# A Minibinder for an XRE-Family Helix-Turn-Helix Domain

The target is the XRE-family helix-turn-helix domain of a DNA-binding transcriptional regulator from Bacteroidales.

Target sequence: MDFYDIIKDRRVLLNITQQDLADISGVSLRTIKAIEKGNGNPSIDTLRKIADALGLELIMKVREIPKL

Our starting binder, 84 residues long: PNLEEVRRVLAAIAAQLEDSEGFLKPLRAKGARVRAEVKALREAGRDEEADRVEDEFLEWARKGDQPKYAAFKRLMARLEEALQ

Backbone model:
């Protein structure tokens, strides 16, 4: 599932509007709409604000290398 | 998935939706008033005042520890786990 799809699906699951998410996260409505359309290039700070409002974690994992 | 656990979580979610209205309804009402005020101030050329009004609202929304909304978010995470 695409990262931006996760944001939209989580917002819909929580039954809040894009405006609600903007107000709760402090991220502009325009930015949220762009992200949910699959556009935009949000900063890590922007993504953290959205994740906090949606109860998501941003994590980084070391990539596994397939065994030969 | 554990159907009995899914049914328990769904029942809790149904109950919590009314409790989350205790946060979302005031948020939406205040947000609508703030957005109307900001629009009027910007149309009058009073951008610094509009910025202050907007910032105060966003700080209120962010600082408000929203227990009912936080509980709802946790229940939705449990549902996702139960559906695995």
């Amino acid at each position: 599932m695409d990262f931006y799809d996760i944001i939209k699906d989580r917002r819909v699951l929580l039954n809040i509007t894009q405006q609600d998410l903007a107000d709760i996260s402090g991220v502009s409505l325009r930015t949220i709409k762009a992200i949910e359309k699959g556009n935009g290039n949000p900063s890590i700070d922007t993504l953290r604000k959205i994740a906090d409002a949606l109860g998501l974690e941003l994590i980084m994992k070391v990539r596994e290398i397939p065994k030969l | 998935p554990n159907l009995e656990e899914v049914r328990r979580v769904l029942a809790a979610i149904a109950a919590q939706l009314e409790d989350s209205e205790g946060f979302l309804k005031p948020l939406r009402a205040k947000g609508a008033r703030v957005r109307a005020e900001v629009k009027a101030l910007r149309e009058a050329g009073r951008d610094e005042e509009a910025d202050r009004v907007e910032d105060e609202f966003l700080e209120w929304a962010r600082k408000g520890d929203q227990p009912k909304y936080a509980a709802f978010k946790r229940l939705m995470a449990r549902l996702e786990e139960a559906l695995q």

The target's site includes a hydrophobic patch of Leu13, Leu14, Ile16, Ile24, Ala53 and Leu54, along with the acidic Asp20 and Asp23 and the basic Arg10. The binder faces it with two helices.

All structures and outcomes here are computed rather than measured, with binding judged from predicted complexes. Each mutant is made from, and compared with, the best design so far, called the parent.

## The contact with target Leu13 and Leu14

Problem: Is there any binding benefit from M76F?

Solution: No predicted benefit, and no harm. Met76, on binder helix 2, touches target Leu13 and Leu14, while phenylalanine keeps only Leu13. Nearby packing rearranges and binder Glu80 loses its salt bridge to target Arg10, with little net effect.

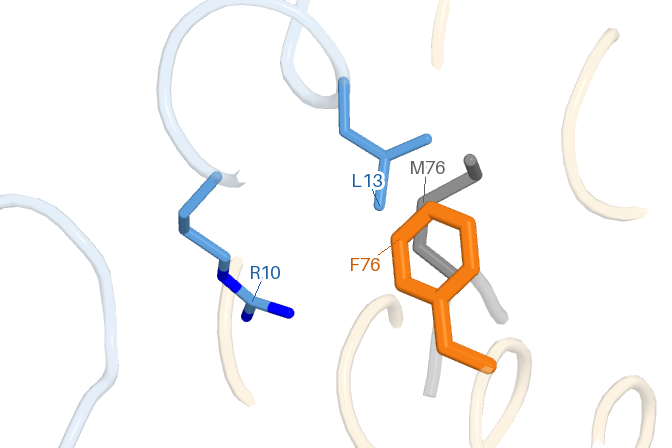
M76F beside target Arg10 and Leu13, with the old side chain gray, the new one orange and target residues blue. These views use one predicted model apiece and draw its polar contacts as dashes; the text goes by what most predictions agree on, which may be fewer bonds.

Problem: Does M76Y weaken or strengthen binding?

Solution: Neither; predicted binding is steady. Tyrosine also rests against target Leu13 alone, suggesting that this position's contact with Leu14 is dispensable. We keep Met76.

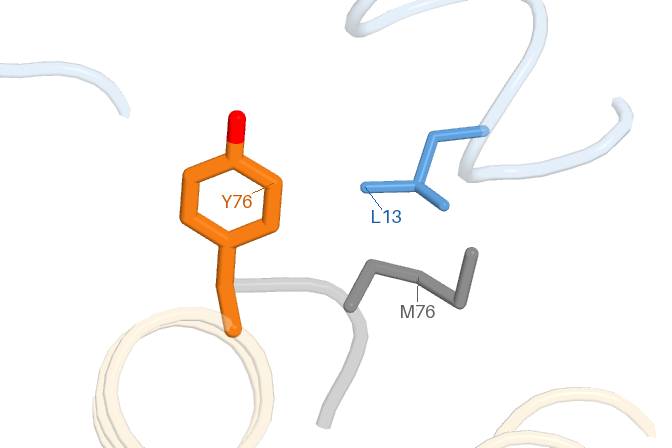
M76Y beside target Leu13.

## Helix 1 and the target's aspartates

Problem: How does R35L alter recognition of the target?

Solution: Predicted recognition worsens. Binder Arg35 lies against target Gln19 and forms a salt bridge with Asp23. Leucine is shorter and uncharged, and the mutant has no reliably modelled placement, plausibly because that charge pairing is gone.

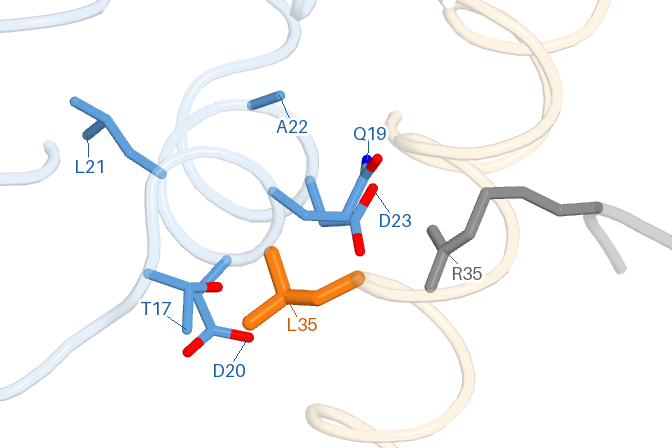
R35L with target Gln19, Asp20 and Asp23.

Problem: Does L27I undermine what the parent does well?

Solution: No, it keeps pace in the prediction. Binder Leu27 touches target Ile24, whereas isoleucine meets Asp23 and the binder shifts. Its Leu24 moves from target Ile16 to Ile24, perhaps compensating. The parent stays.

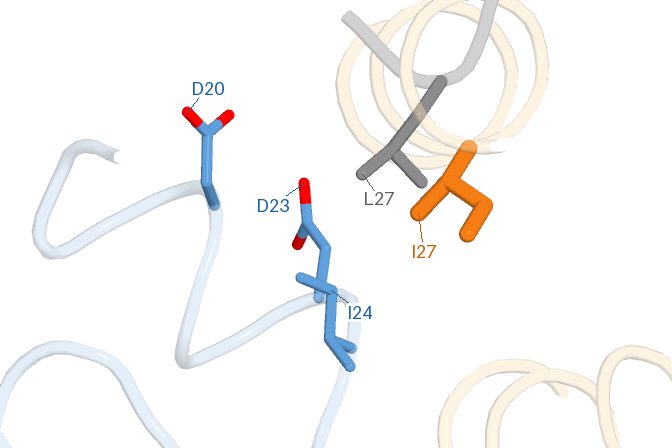
L27I with target Asp20, Asp23 and Ile24.

Problem: Does the R28N mutant hold the target as well as before?

Solution: No, it is predicted to hold less well. Binder Arg28 packs against target Asp20 and pairs with its charge. Short, neutral asparagine cannot form that salt bridge, which may be why the docking becomes uncertain.

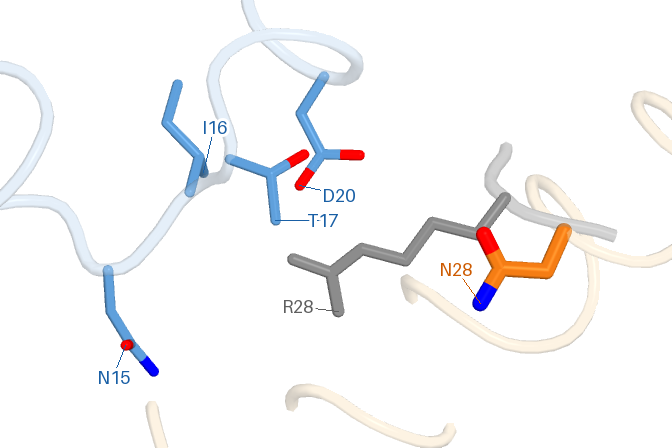
R28N with target Ile16, Thr17 and Asp20.

Problem: Does L27F bring any binding benefit?

Solution: None; it is a predicted liability. Where leucine sits against target Ile24, phenylalanine yields no convincing complex. Since isoleucine is tolerated, the ring is probably too bulky for this space.

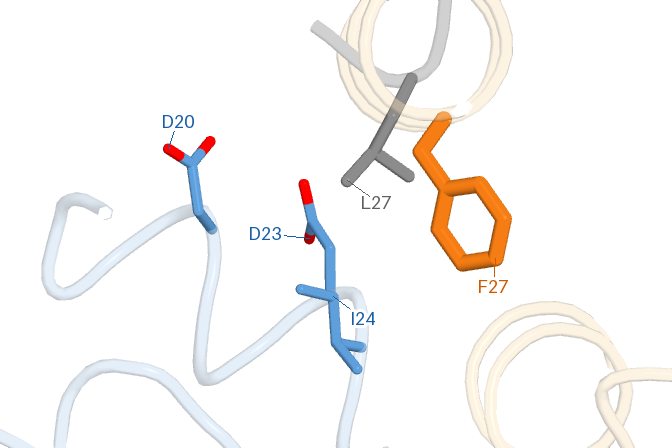
L27F with target Asp20, Asp23 and Ile24.

Problem: Does R35Y weaken or strengthen binding?

Solution: It weakens predicted binding, leaving the binder's placement in doubt. Tyrosine can donate a hydrogen bond but, like leucine, offers target Asp23 no positive charge, a likely shared cause. The starting design remains the parent.

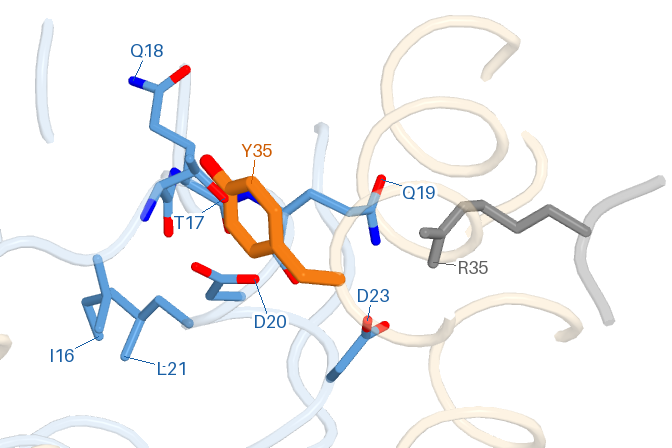
R35Y with target Gln19, Asp20 and Asp23.

## The hydrophobic patch

Problem: How does D65W alter recognition?

Solution: Predicted recognition improves greatly, and this mutant becomes the parent. Asp65, on binder helix 2, has no lasting target contact. Tryptophan reaches target Leu14, Ile16, Ile24 and Ala53, and hydrogen-bonds to the Ala53 backbone. Covering this greasy surface with a broad ring, in place of a carboxylate that is costly to bury, probably explains the gain. There is some exchange: binder Leu27 and Tyr69 release Ile24, Tyr69 gives up its own bond to Ala53, and binder Leu17 and Ala61 gain packing.

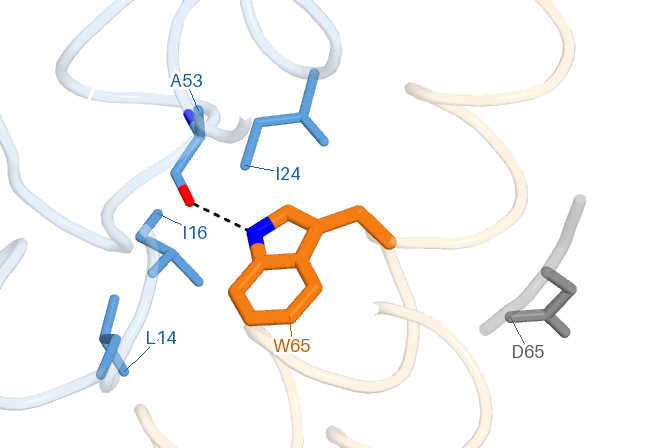
D65W with target Leu14, Ile16, Ile24 and Ala53.

Problem: Does M76W undermine the new parent's strengths?

Solution: No, computed binding keeps pace. In this parent Met76 touches only target Leu13, and tryptophan adds Arg10 and Leu14. More contact does not always make a better design, and Met76 stays.

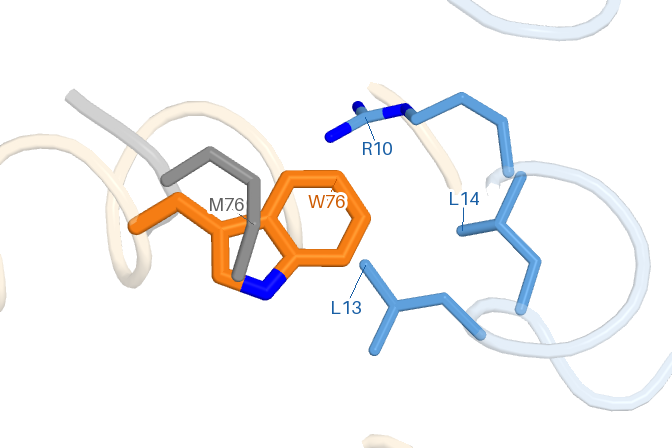
M76W with target Arg10, Leu13 and Leu14.

## Along helix 1

Problem: Does the E4R mutant hold on as well as its parent?

Solution: Yes, just as well in the model. Near the binder's N-terminus, neither side chain engages the target consistently, which likely explains why reversing the charge matters so little. We keep Glu4.

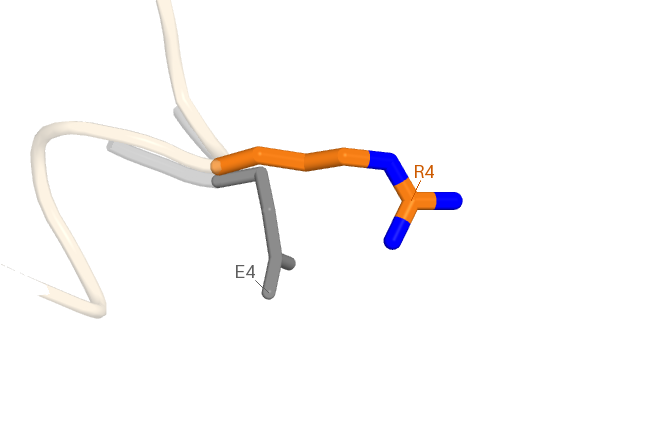
E4R, with no target residue close enough to draw.

Problem: Is there any binding benefit from R35K?

Solution: None; it is a predicted liability. Lysine keeps the charge yet fails to maintain arginine's contacts with target Gln19 and Asp23. With leucine and tyrosine also worse, we can infer that charge is only part of the requirement: arginine's reach and forked hydrogen-bonding tip seem to matter too.

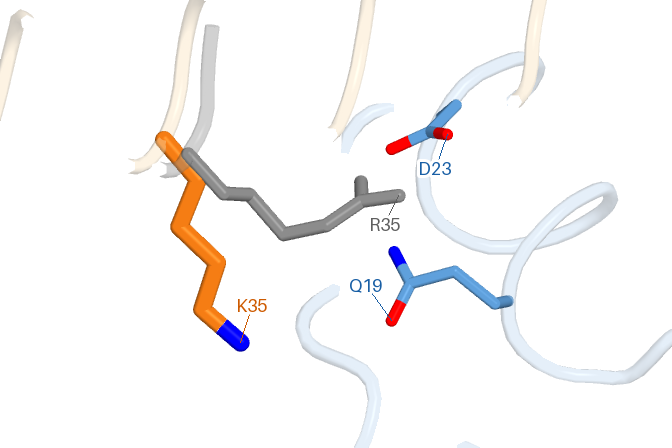
R35K with target Gln19 and Asp23.

## Along helix 2

Problem: Does A61L weaken or strengthen binding?

Solution: It sharply weakens predicted binding. Binder Ala61 sits against target Asp23 and Ile24, and with leucine no dependable arrangement emerges. A gap that fits a methyl group probably cannot take this much bulk. Ala61 stays.

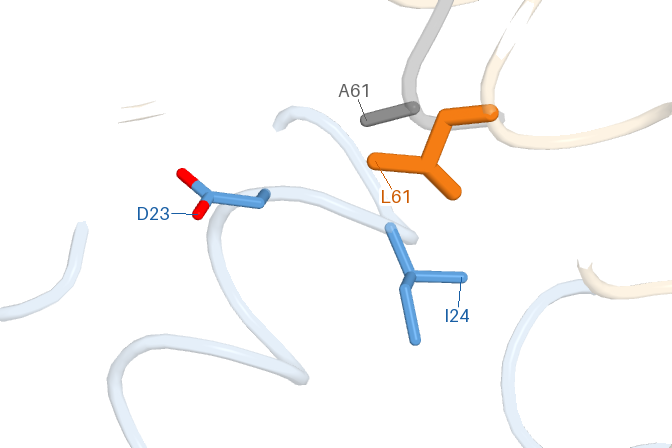
A61L with target Asp23 and Ile24.

Problem: How does L58H change the way the binder recognises its target?

Solution: Predicted recognition improves, and the mutation joins D65W in the parent. Leucine simply leans on target Asp23. Histidine keeps that contact, hydrogen-bonds to the Asp23 backbone and touches Gly26. Although packing also changes elsewhere, supplying a polar partner for the backbone is a plausible source of the gain.

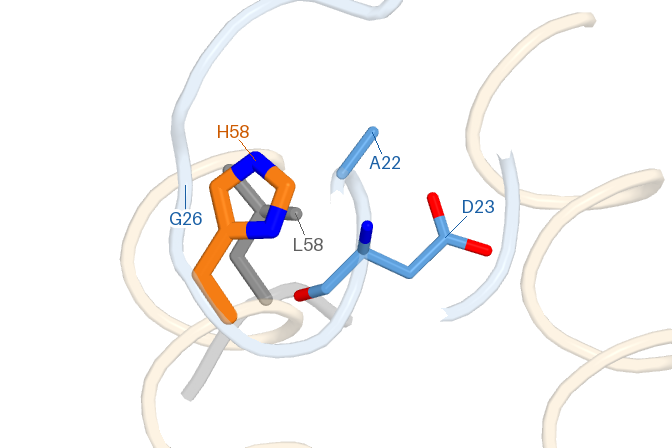
L58H with target Ala22, Asp23 and Gly26.

Problem: Does Y69L undermine what the parent does well?

Solution: No, it is predicted to build on it, and we carry it forward. By now binder Tyr69 touches only target Gly55, while leucine also reaches Leu14 and Leu54. With binder Trp65 holding the tyrosine's former partners, a smaller aliphatic side chain may fit the remaining space better.

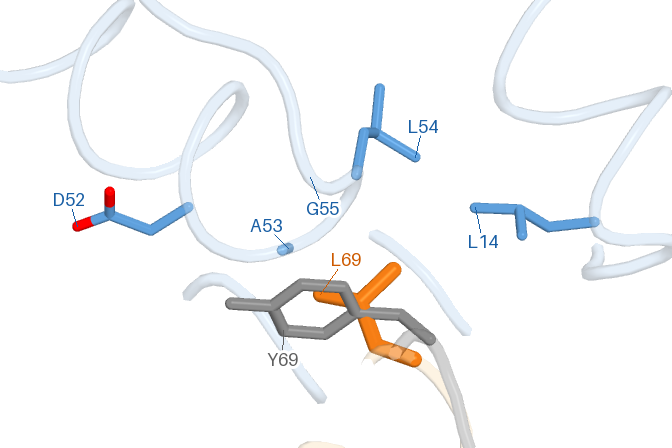
Y69L with target Leu14, Leu54 and Gly55.

## Around target Leu13 and Asp23

Problem: Does the M76H mutant still hold the target as well?

Solution: Yes, just as well by prediction. Histidine keeps target Leu13 but trades methionine's Leu14 contact for a hydrogen bond to Arg10. Like the other rings tried here, it gives no reason to replace Met76.

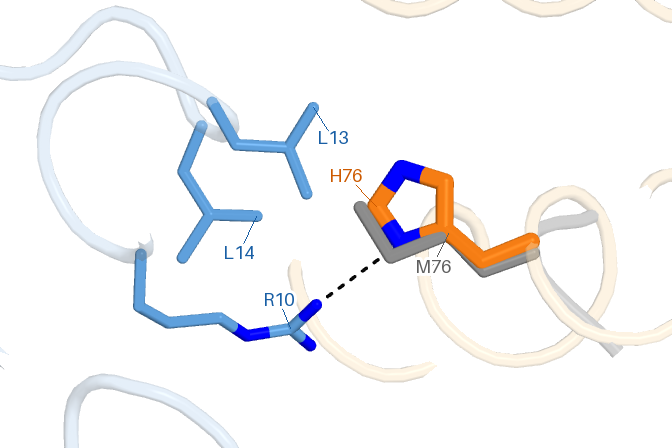
M76H with target Arg10, Leu13 and Leu14.

Problem: Does F57Y offer any binding benefit?

Solution: Neither benefit nor harm is predicted. Both rings lie against target Asp23, and tyrosine adds a hydrogen bond to it. That bond may only repay the cost of displacing water. We keep Phe57.

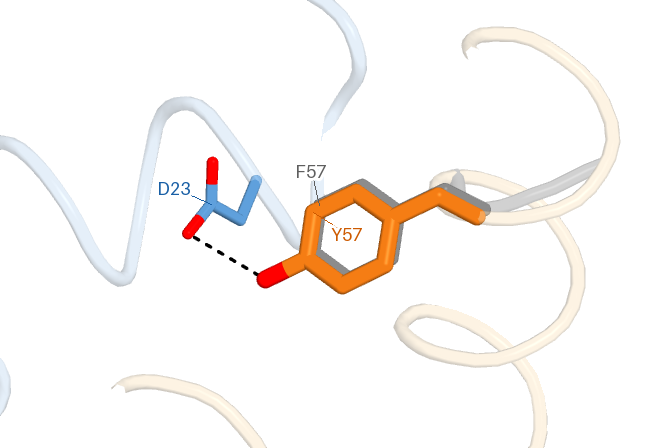
F57Y beside target Asp23.

Problem: Does L17Y weaken or strengthen binding?

Solution: Neither; modelled binding is steady. Leu17, on binder helix 1, touches target Asn15. Tyrosine adds packing against Leu14 and a hydrogen bond to the Leu13 backbone. The contacts do not explain the lack of gain, and the parent stands.

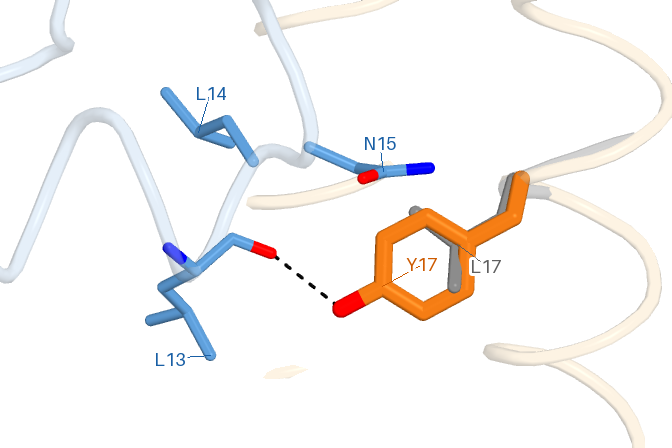
L17Y with target Leu13, Leu14 and Asn15.

## The whole interface

The best design carries L58H, D65W and Y69L, and its predicted binding is far better than that of the start.

Its sequence: PNLEEVRRVLAAIAAQLEDSEGFLKPLRAKGARVRAEVKALREAGRDEEADRVEDEFHEWARKGWQPKLAAFKRLMARLEEALQ

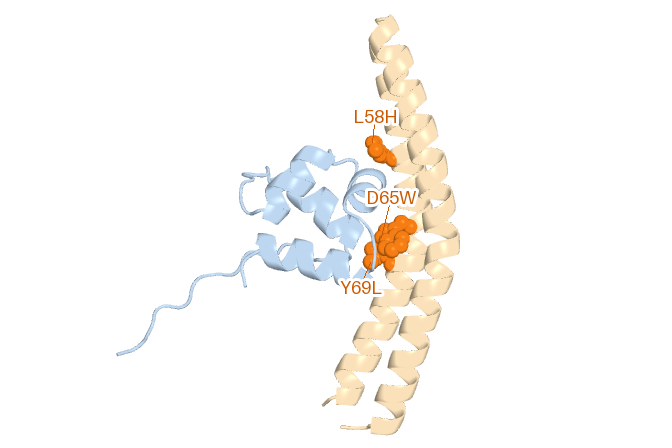
The final complex, with the target pale blue, the binder pale orange and the side chains changed by L58H, D65W and Y69L as orange spheres.

So what does this target want? The predictions favor covering its hydrophobic patch, above all with binder Trp65, which combines broad packing with a backbone hydrogen bond, and with a compact leucine at 69 beside it. Binder Leu24, Leu27 and Phe72 add to that cover. Opposite target Asp20 and Asp23, they favor arginines at binder positions 28 and 35, and a histidine at 58 that can bond to the backbone.

They argue against bulk at binder position 61, an aromatic ring at 27, and replacing either arginine, even with lysine at 35. The rings tried at 76 and the extra hydrogen bonds from 17 and 57 are tolerated but bring no predicted gain.